# Substitutions in a minibinder against a Chloroflexota NYN domain-containing protein

Target, an NYN domain-containing protein from Chloroflexota: MGFDILVDGYNVIKNNAMFKYVEDKSQAEARNLLIKQLKNRYRNTTDRVVVVFDGKGAREQMLHVDHICVIYSRYGETADSVIARLAVEANDRGVEVMMYSDDGEVKQSVIKQGGHALTTKGLVSSLNAAPKEMEQLSQHRQEMRKVYGVDPKAKYQQDDEEAKKPQIKKKGKSSRRYKSLRIDRKTLK

Starting minibinder, 63 residues: SLEFAFYALDVARKNGLISEGEVQSLKEGKDEDAIYKVIMSLIFKMSQDELDKFFADVNKFDQ

Folding the sequences together gives this model.
Amino acid sequence: MGFDILVDGYNVIKNNAMFKYVEDKSQAEARNLLIKQLKNRYRNTTDRVVVVFDGKGAREQMLHVDHICVIYSRYGETADSVIARLAVEANDRGVEVMMYSDDGEVKQSVIKQGGHALTTKGLVSSLNAAPKEMEQLSQHRQEMRKVYGVDPKAKYQQDDEEAKKPQIKKKGKSSRRYKSLRIDRKTLK
Amino acid sequence: SLEFAFYALDVARKNGLISEGEVQSLKEGKDEDAIYKVIMSLIFKMSQDELDKFFADVNKFDQ
């Protein structure tokens, strides 16, 4: 099962040095650069990725750039309010949310729906993670699995690992995640 | 800013993406728009690994 990834577009851009530098020259190029990095980061995941920008049109506009959904809010509506609605909709579908914004009100609205509110620095670090960091995270998970099965101490280490798991993992123990991973890539295109 | 532009050029040089001579020439010219175009050209040529490191290093700039 993949996540709904909600990105507060201009909040990410303004709070991160390289994106802000590009925005000072061209807001459109800053948006395109963020979307390009999101495309690359999520190209092999089942995650639904939505980036939201404040817009000025009479209606909300939705575009797809490959598997990335790009939403421009209508005039009179903020990206914050669009993200809050998307978090409610994801919760109604039983889909876990990861939202990236440094805005406190947006963070609280997502947390209220049981979603995860993460920093823009956390997003940008994730976009640019070195292969070694990803390998270390994978090895850590594998090492925890080995301990619980064959070591007399495994009972306490397993409890520590369980405490770190997202709540929905406990509820979604089935193997359906593997199917969603592949289907979501094709659907997003 | 010109300060950030110089910083980004130095990161690119340290990461082997542009020569020291090219960086020196661009800094002496003090044309921020020319530097911006070079930086964007480098970004579009970078492998994903190079881009990841470049962004990580550039984002250490205190702004």

The largely helical site comprised a nonpolar patch (target A17, M18, F19, Y21, V22 and L33) and polar neighbours, including target K25, Q37, N40 and N128. The binder met it with helices 1, 3 and 4. All structures and outcomes described here were predicted by a model, and none was measured.

## F4→Y

Binder F4, in helix 1, packed against target A17, M18 and Y21. The F4→Y variant was predicted to bind worse than the starting design. It could not be placed reliably, but the added hydroxyl may have suited this nonpolar surface poorly.

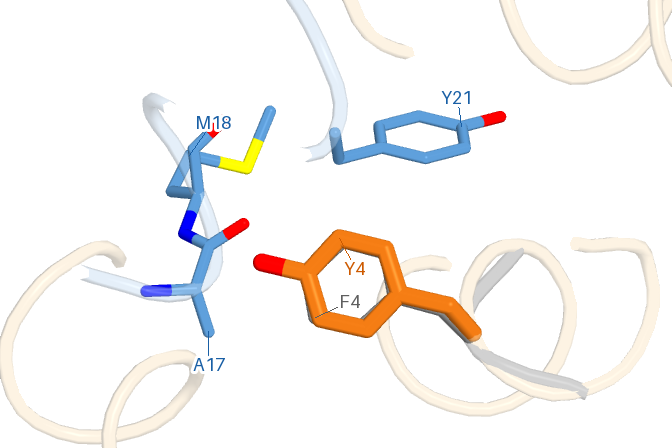
F4→Y laid onto the earlier pose, with the old side chain gray, the new one orange, and target A17, M18 and Y21 blue. Each close-up shows one of several predicted models, with close polar atoms joined by dashes; only those that persist from model to model count as bonds in the text.

## F4→M + E32→M

Binder F4 touched target A17, M18 and Y21, while E32, in helix 3, formed a salt bridge with target K25. The prediction for F4→M + E32→M was a large setback. No dependable pose emerged, and losing the ring, the charge or both could have been responsible.

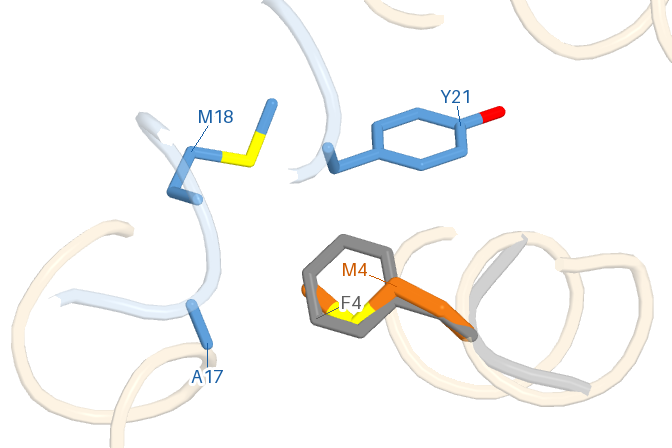
F4→M laid onto the earlier pose, beside target A17, M18 and Y21.

## F4→L

Leucine replaced the binder ring that lay against target A17, M18 and Y21. When introduced into this binder, F4→L strongly impaired predicted binding. The pose was uncertain, but the result suggested that hydrophobicity alone could not replace a broad, flat ring.

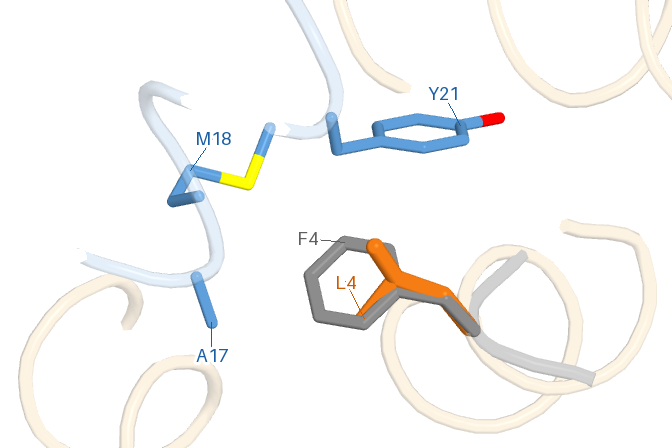
F4→L laid onto the earlier pose, with target A17, M18 and Y21.

## F55→M

Binder F55, in helix 4, contacted target M18, F19, L33, Q37 and N128. Placed in the running best, F55→M produced a large favorable shift in predicted binding and was carried forward.

Methionine kept the nonpolar partners, target M18, F19 and L33, and gave up the polar ones, while binder L51 gained packing against target K36. A slimmer, flexible side chain probably let helix 4 settle more comfortably.

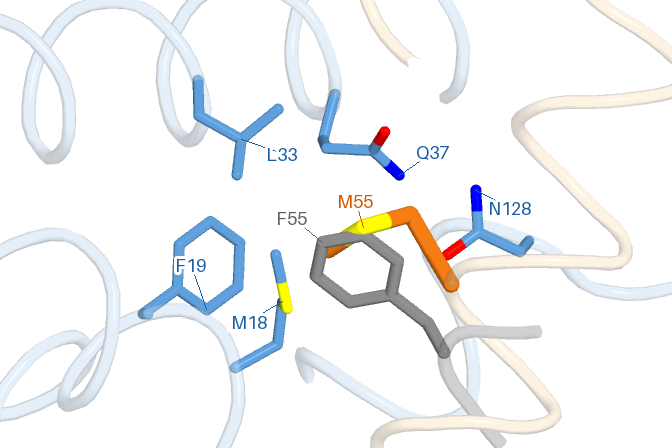
F55→M with target M18, F19, L33, Q37 and N128.

## I43→D

Binder I43, in helix 3, only grazed target M18 and L33. In the modelled complex, I43→D was a strongly affinity-reducing change. No reliable pose was obtained. A carboxylate near these nonpolar residues would probably lose water without gaining a compensating partner.

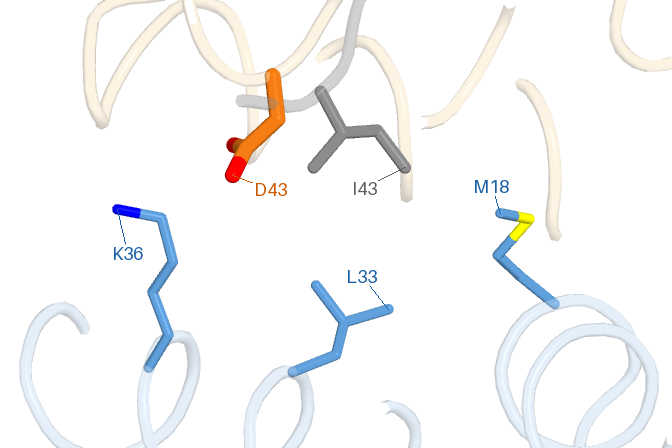
I43→D laid onto the earlier pose, with target M18, L33 and K36.

## I39→L

Binder I39, in helix 3, made glancing contact with target M18 and Y21. With I39→L, the binder was predicted to underperform the running best. Leucine brushed only target Y21, suggesting that side-chain shape mattered here even at constant size.

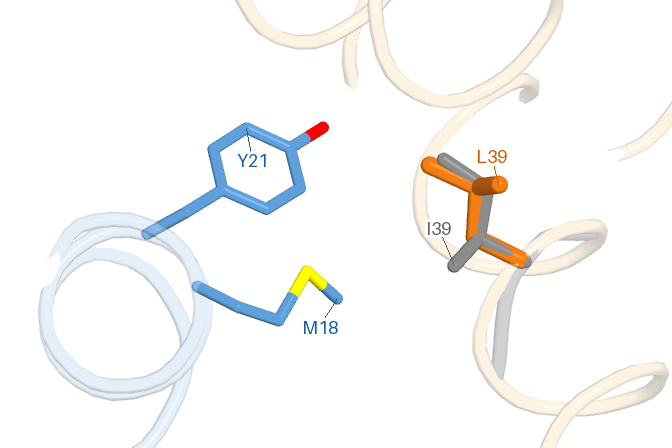
I39→L with target M18 and Y21.

## D33→W + Q48→T

Binder D33, in helix 3, formed a salt bridge with target K25, and Q48, in helix 4, rested against target N40. The D33→W + Q48→T variant was predicted to bind far worse. Its pose was unresolved. Removing the charge pair and shortening the polar side chain were both plausible causes, and neither was tested alone.

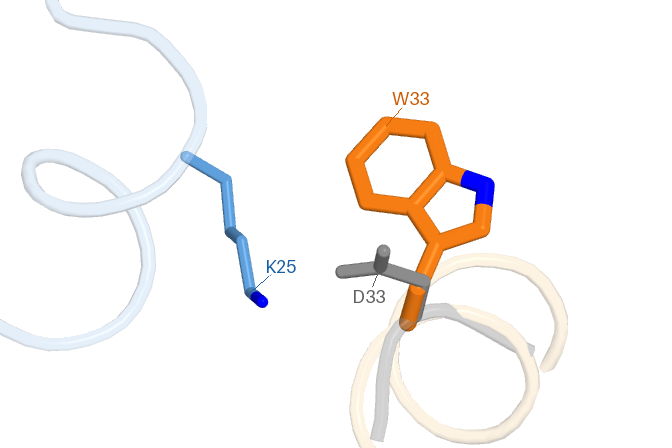
D33→W laid onto the earlier pose, beside target K25.

## E32→I + Y36→M

In binder helix 3, E32 paired with target K25, while Y36 packed against target Y21, V22 and K25 and hydrogen-bonded to target E29. The computed result for E32→I + Y36→M was a large setback. The new contacts could not be assigned with confidence. Together, the substitutions may have left charged target residues without suitable partners.

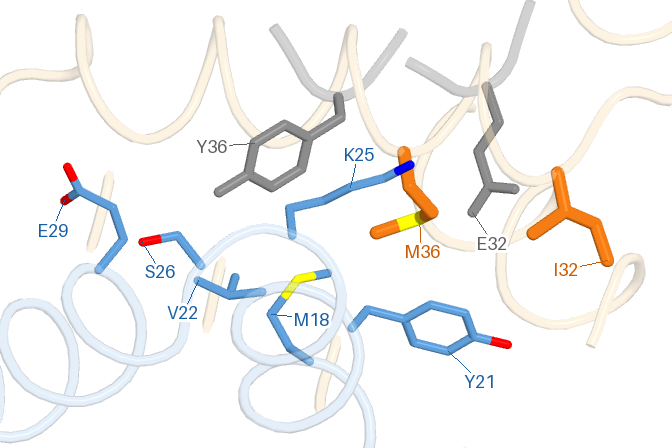
E32→I + Y36→M with target M18, Y21, V22, K25, S26 and E29.

## F4→N

Asparagine replaced binder F4, which covered target A17, M18 and Y21. In this binder, F4→N severely impaired predicted binding. The model gave no trustworthy placement, but a small polar amide was unlikely to reproduce the ring's nonpolar packing.

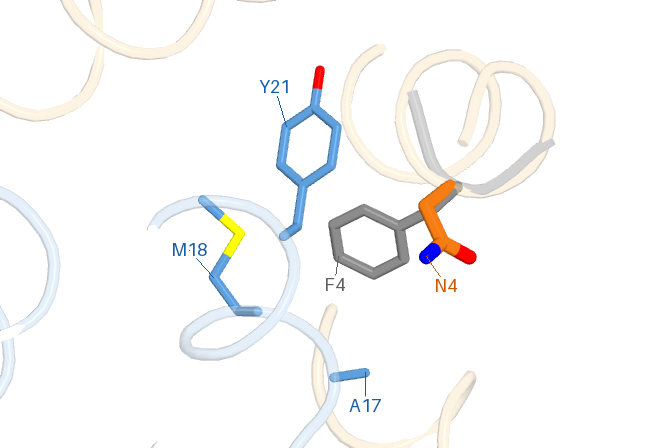
F4→N laid onto the earlier pose, near target A17, M18 and Y21.

## Y36→D

Binder Y36 lay across target Y21, V22 and K25, with a hydrogen bond to target E29. Placed in the running best, Y36→D left predicted binding about where it was and was not kept.

Aspartate packed against target Y21 and K25, forming a hydrogen bond with the former and a salt bridge with the latter. Binder I39, M40 and I43 gained packing against target Y21, K25 and M18, respectively. However, binder A5 lost target Y21, and binder E32 lost target K25, so gains and losses apparently balanced.

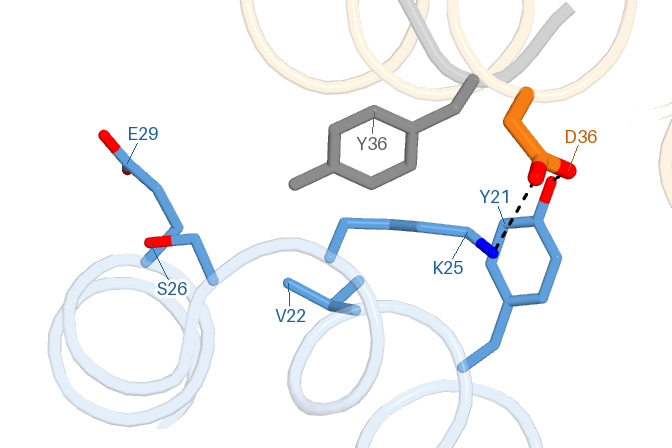
Y36→D with target Y21, V22, K25, S26 and E29.

## L51→F

Binder L51, in helix 4, leaned on target K36. For the modelled complex, L51→F was a strongly affinity-reducing change. The ring contacted target L33 and Q37 instead. Binder M55 lost target F19 and L33, and binder N59 lost its hydrogen bond to the backbone of target M18. The larger residue probably crowded methionine off the nonpolar patch.

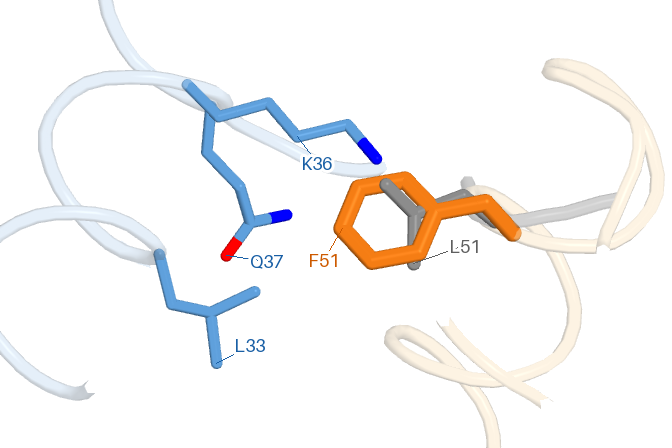
L51→F with target L33, K36 and Q37.

## D52→N

Binder D52, in helix 4, packed against and hydrogen-bonded to target N128. With D52→N, the binder was predicted to outperform the running best, and the substitution was kept.

Asparagine still touched target N128 but hydrogen-bonded to target Q37. That glutamine also gained a hydrogen bond with binder Q48 and packing with binder L51, while binder A56 reached target N128. A neutral amide, able to donate as well as accept hydrogen bonds, may have fitted this amide-rich surface better.

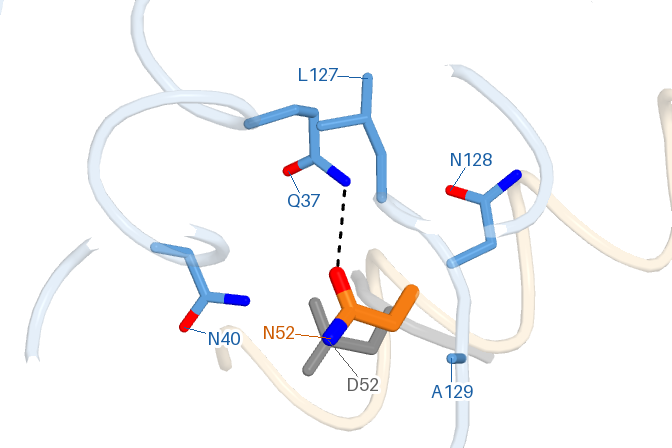
D52→N with target Q37, N40, L127, N128 and A129.

## M55→L

Binder M55 sat against target M18, F19 and L33. The M55→L variant was predicted to bind about as well as the running best, which retained methionine. Leucine contacted target M18 and Q37, suggesting that the position could accommodate aliphatic side chains in more than one way.

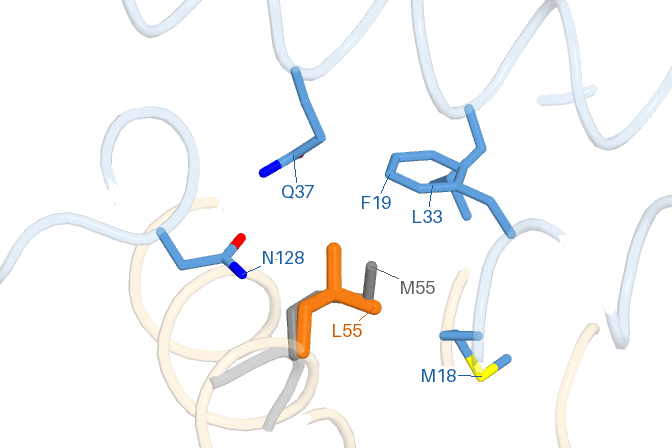
M55→L with target M18, F19, L33, Q37 and N128.

## E32→D + F61→W

Binder E32 packed against target K25 and formed a salt bridge with it, whereas F61, in helix 4, had no consistent target contact. The prediction for E32→D + F61→W was an improvement, and both were carried forward.

Aspartate preserved the salt bridge and added a hydrogen bond to target Y21, while tryptophan reached target A17. The shorter acid, the larger ring or both may have supplied the gain.

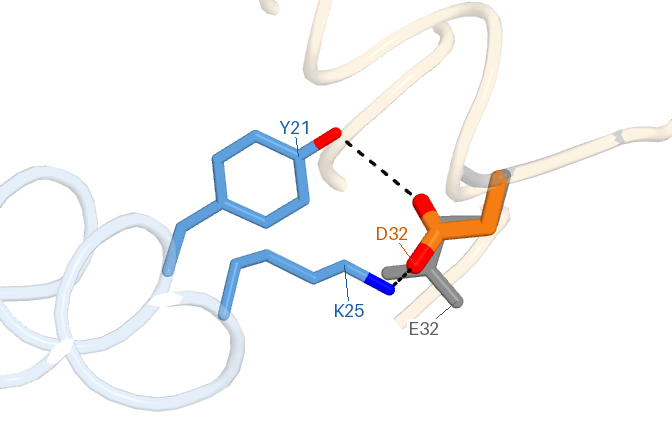
E32→D with target Y21 and K25, the old binder laid onto the new pose.

## K45→L

Binder K45, in helix 3, only skimmed target R177. When introduced, K45→L strongly impaired predicted binding. Leucine made no lasting target contact, and the pose shifted. Binder D32 lost its bonds to target Y21 and K25, and binder Y36 lost target V22, although binder I43 and M55 gained target M18 and Q37, respectively. The lysine's own contacts did not explain this rearrangement.

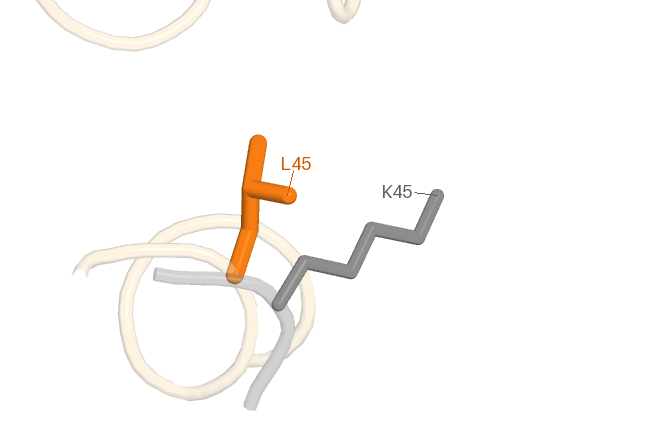
K45→L, the old binder laid onto the new pose, with no target residue close enough to draw.

## Y36→F + M55→F

Binder Y36 contacted target Y21, V22 and K25, including a backbone hydrogen bond with Y21, and binder M55 touched target M18, F19 and L33. Placed in the running best, Y36→F + M55→F shifted predicted binding unfavorably.

Both rings kept those packing partners, but the backbone bond disappeared, as did the contacts of binder N52 with target Q37 and binder A56 with target N128. This agreed with the earlier preference for methionine at position 55, although either substitution could have contributed.

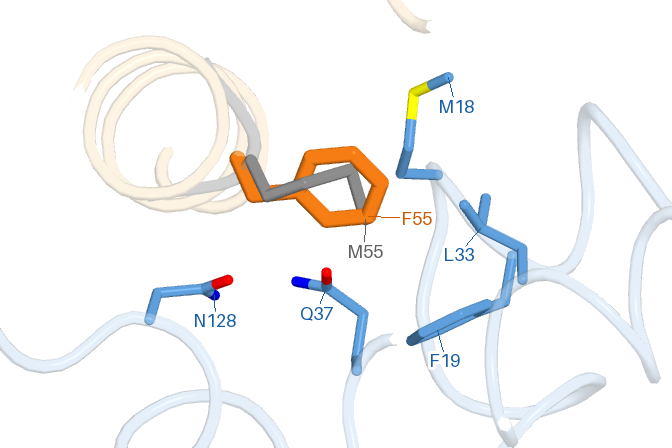
M55→F with target M18, F19, L33, Q37 and N128.

## F4→E

Binder F4 still packed against target A17, M18 and Y21. In the complex, F4→E was computed to reduce affinity sharply. Of those partners, glutamate kept only Y21, and it lay near target D24. Lost packing and like-charge repulsion probably outweighed a new contact between binder M40 and target E29.

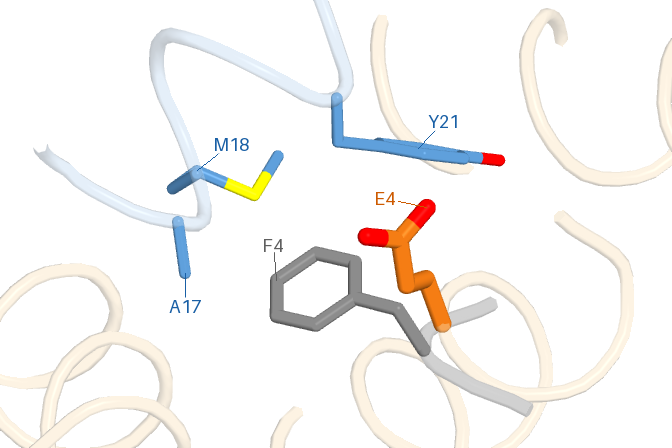
F4→E with target A17, M18 and Y21.

## I39→W

Binder I39 lightly touched target M18 and Y21. With I39→W, the binder was predicted to fall far short of the running best. Tryptophan packed against both residues, but the pose moved: binder M40 exchanged target V22 for E29, and binder M55 lost target L33. The bulky ring probably made room for itself at the expense of surrounding contacts.

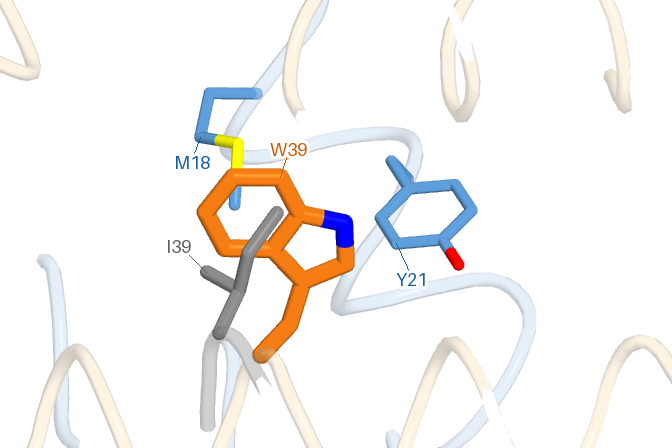
I39→W with target M18 and Y21.

## F55→M + D52→N + E32→D + F61→W

The best design overall combined these substitutions and was predicted to bind far better than the starting design, with a confidently modelled interface.

Final sequence: SLEFAFYALDVARKNGLISEGEVQSLKEGKDDDAIYKVIMSLIFKMSQDELNKFMADVNKWDQ

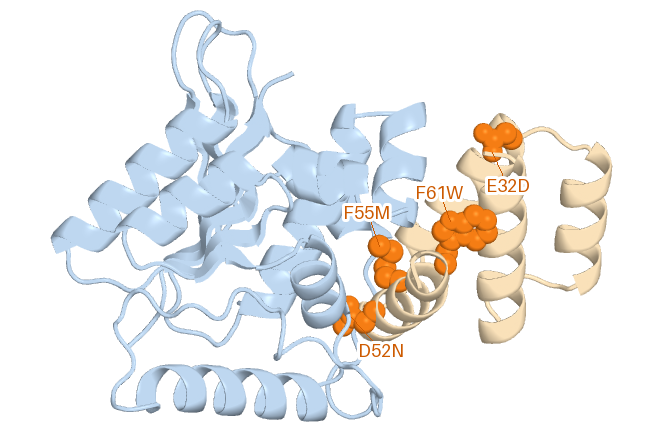
The whole final complex, with the target pale blue, the binder pale orange and side chains that differ from the start as orange spheres.

## What the predictions favored

The predictions favored well-fitted nonpolar cover around target M18. Binder position 4 needed phenylalanine against target A17, M18 and Y21, since every replacement tried fared worse. Position 55, facing target M18, F19 and L33, preferred methionine to phenylalanine and tolerated leucine.

At the polar edges, the favored design offered target K25 acidic residues at binder positions 32 and 33, and target Q37 neutral amides at 48 and 52. Of these positions, only 52 was varied alone. Binder D32 and W61, the latter against target A17, were supported only as a pair. Position 36 accepted tyrosine or aspartate, both able to hydrogen-bond to the target.

The predictions argued against large rings at binder positions 39 and 51, and against negative charge at 4 and 43. They also favored retaining binder I39, I43 and K45, where light contact with the target did not mean freedom to substitute.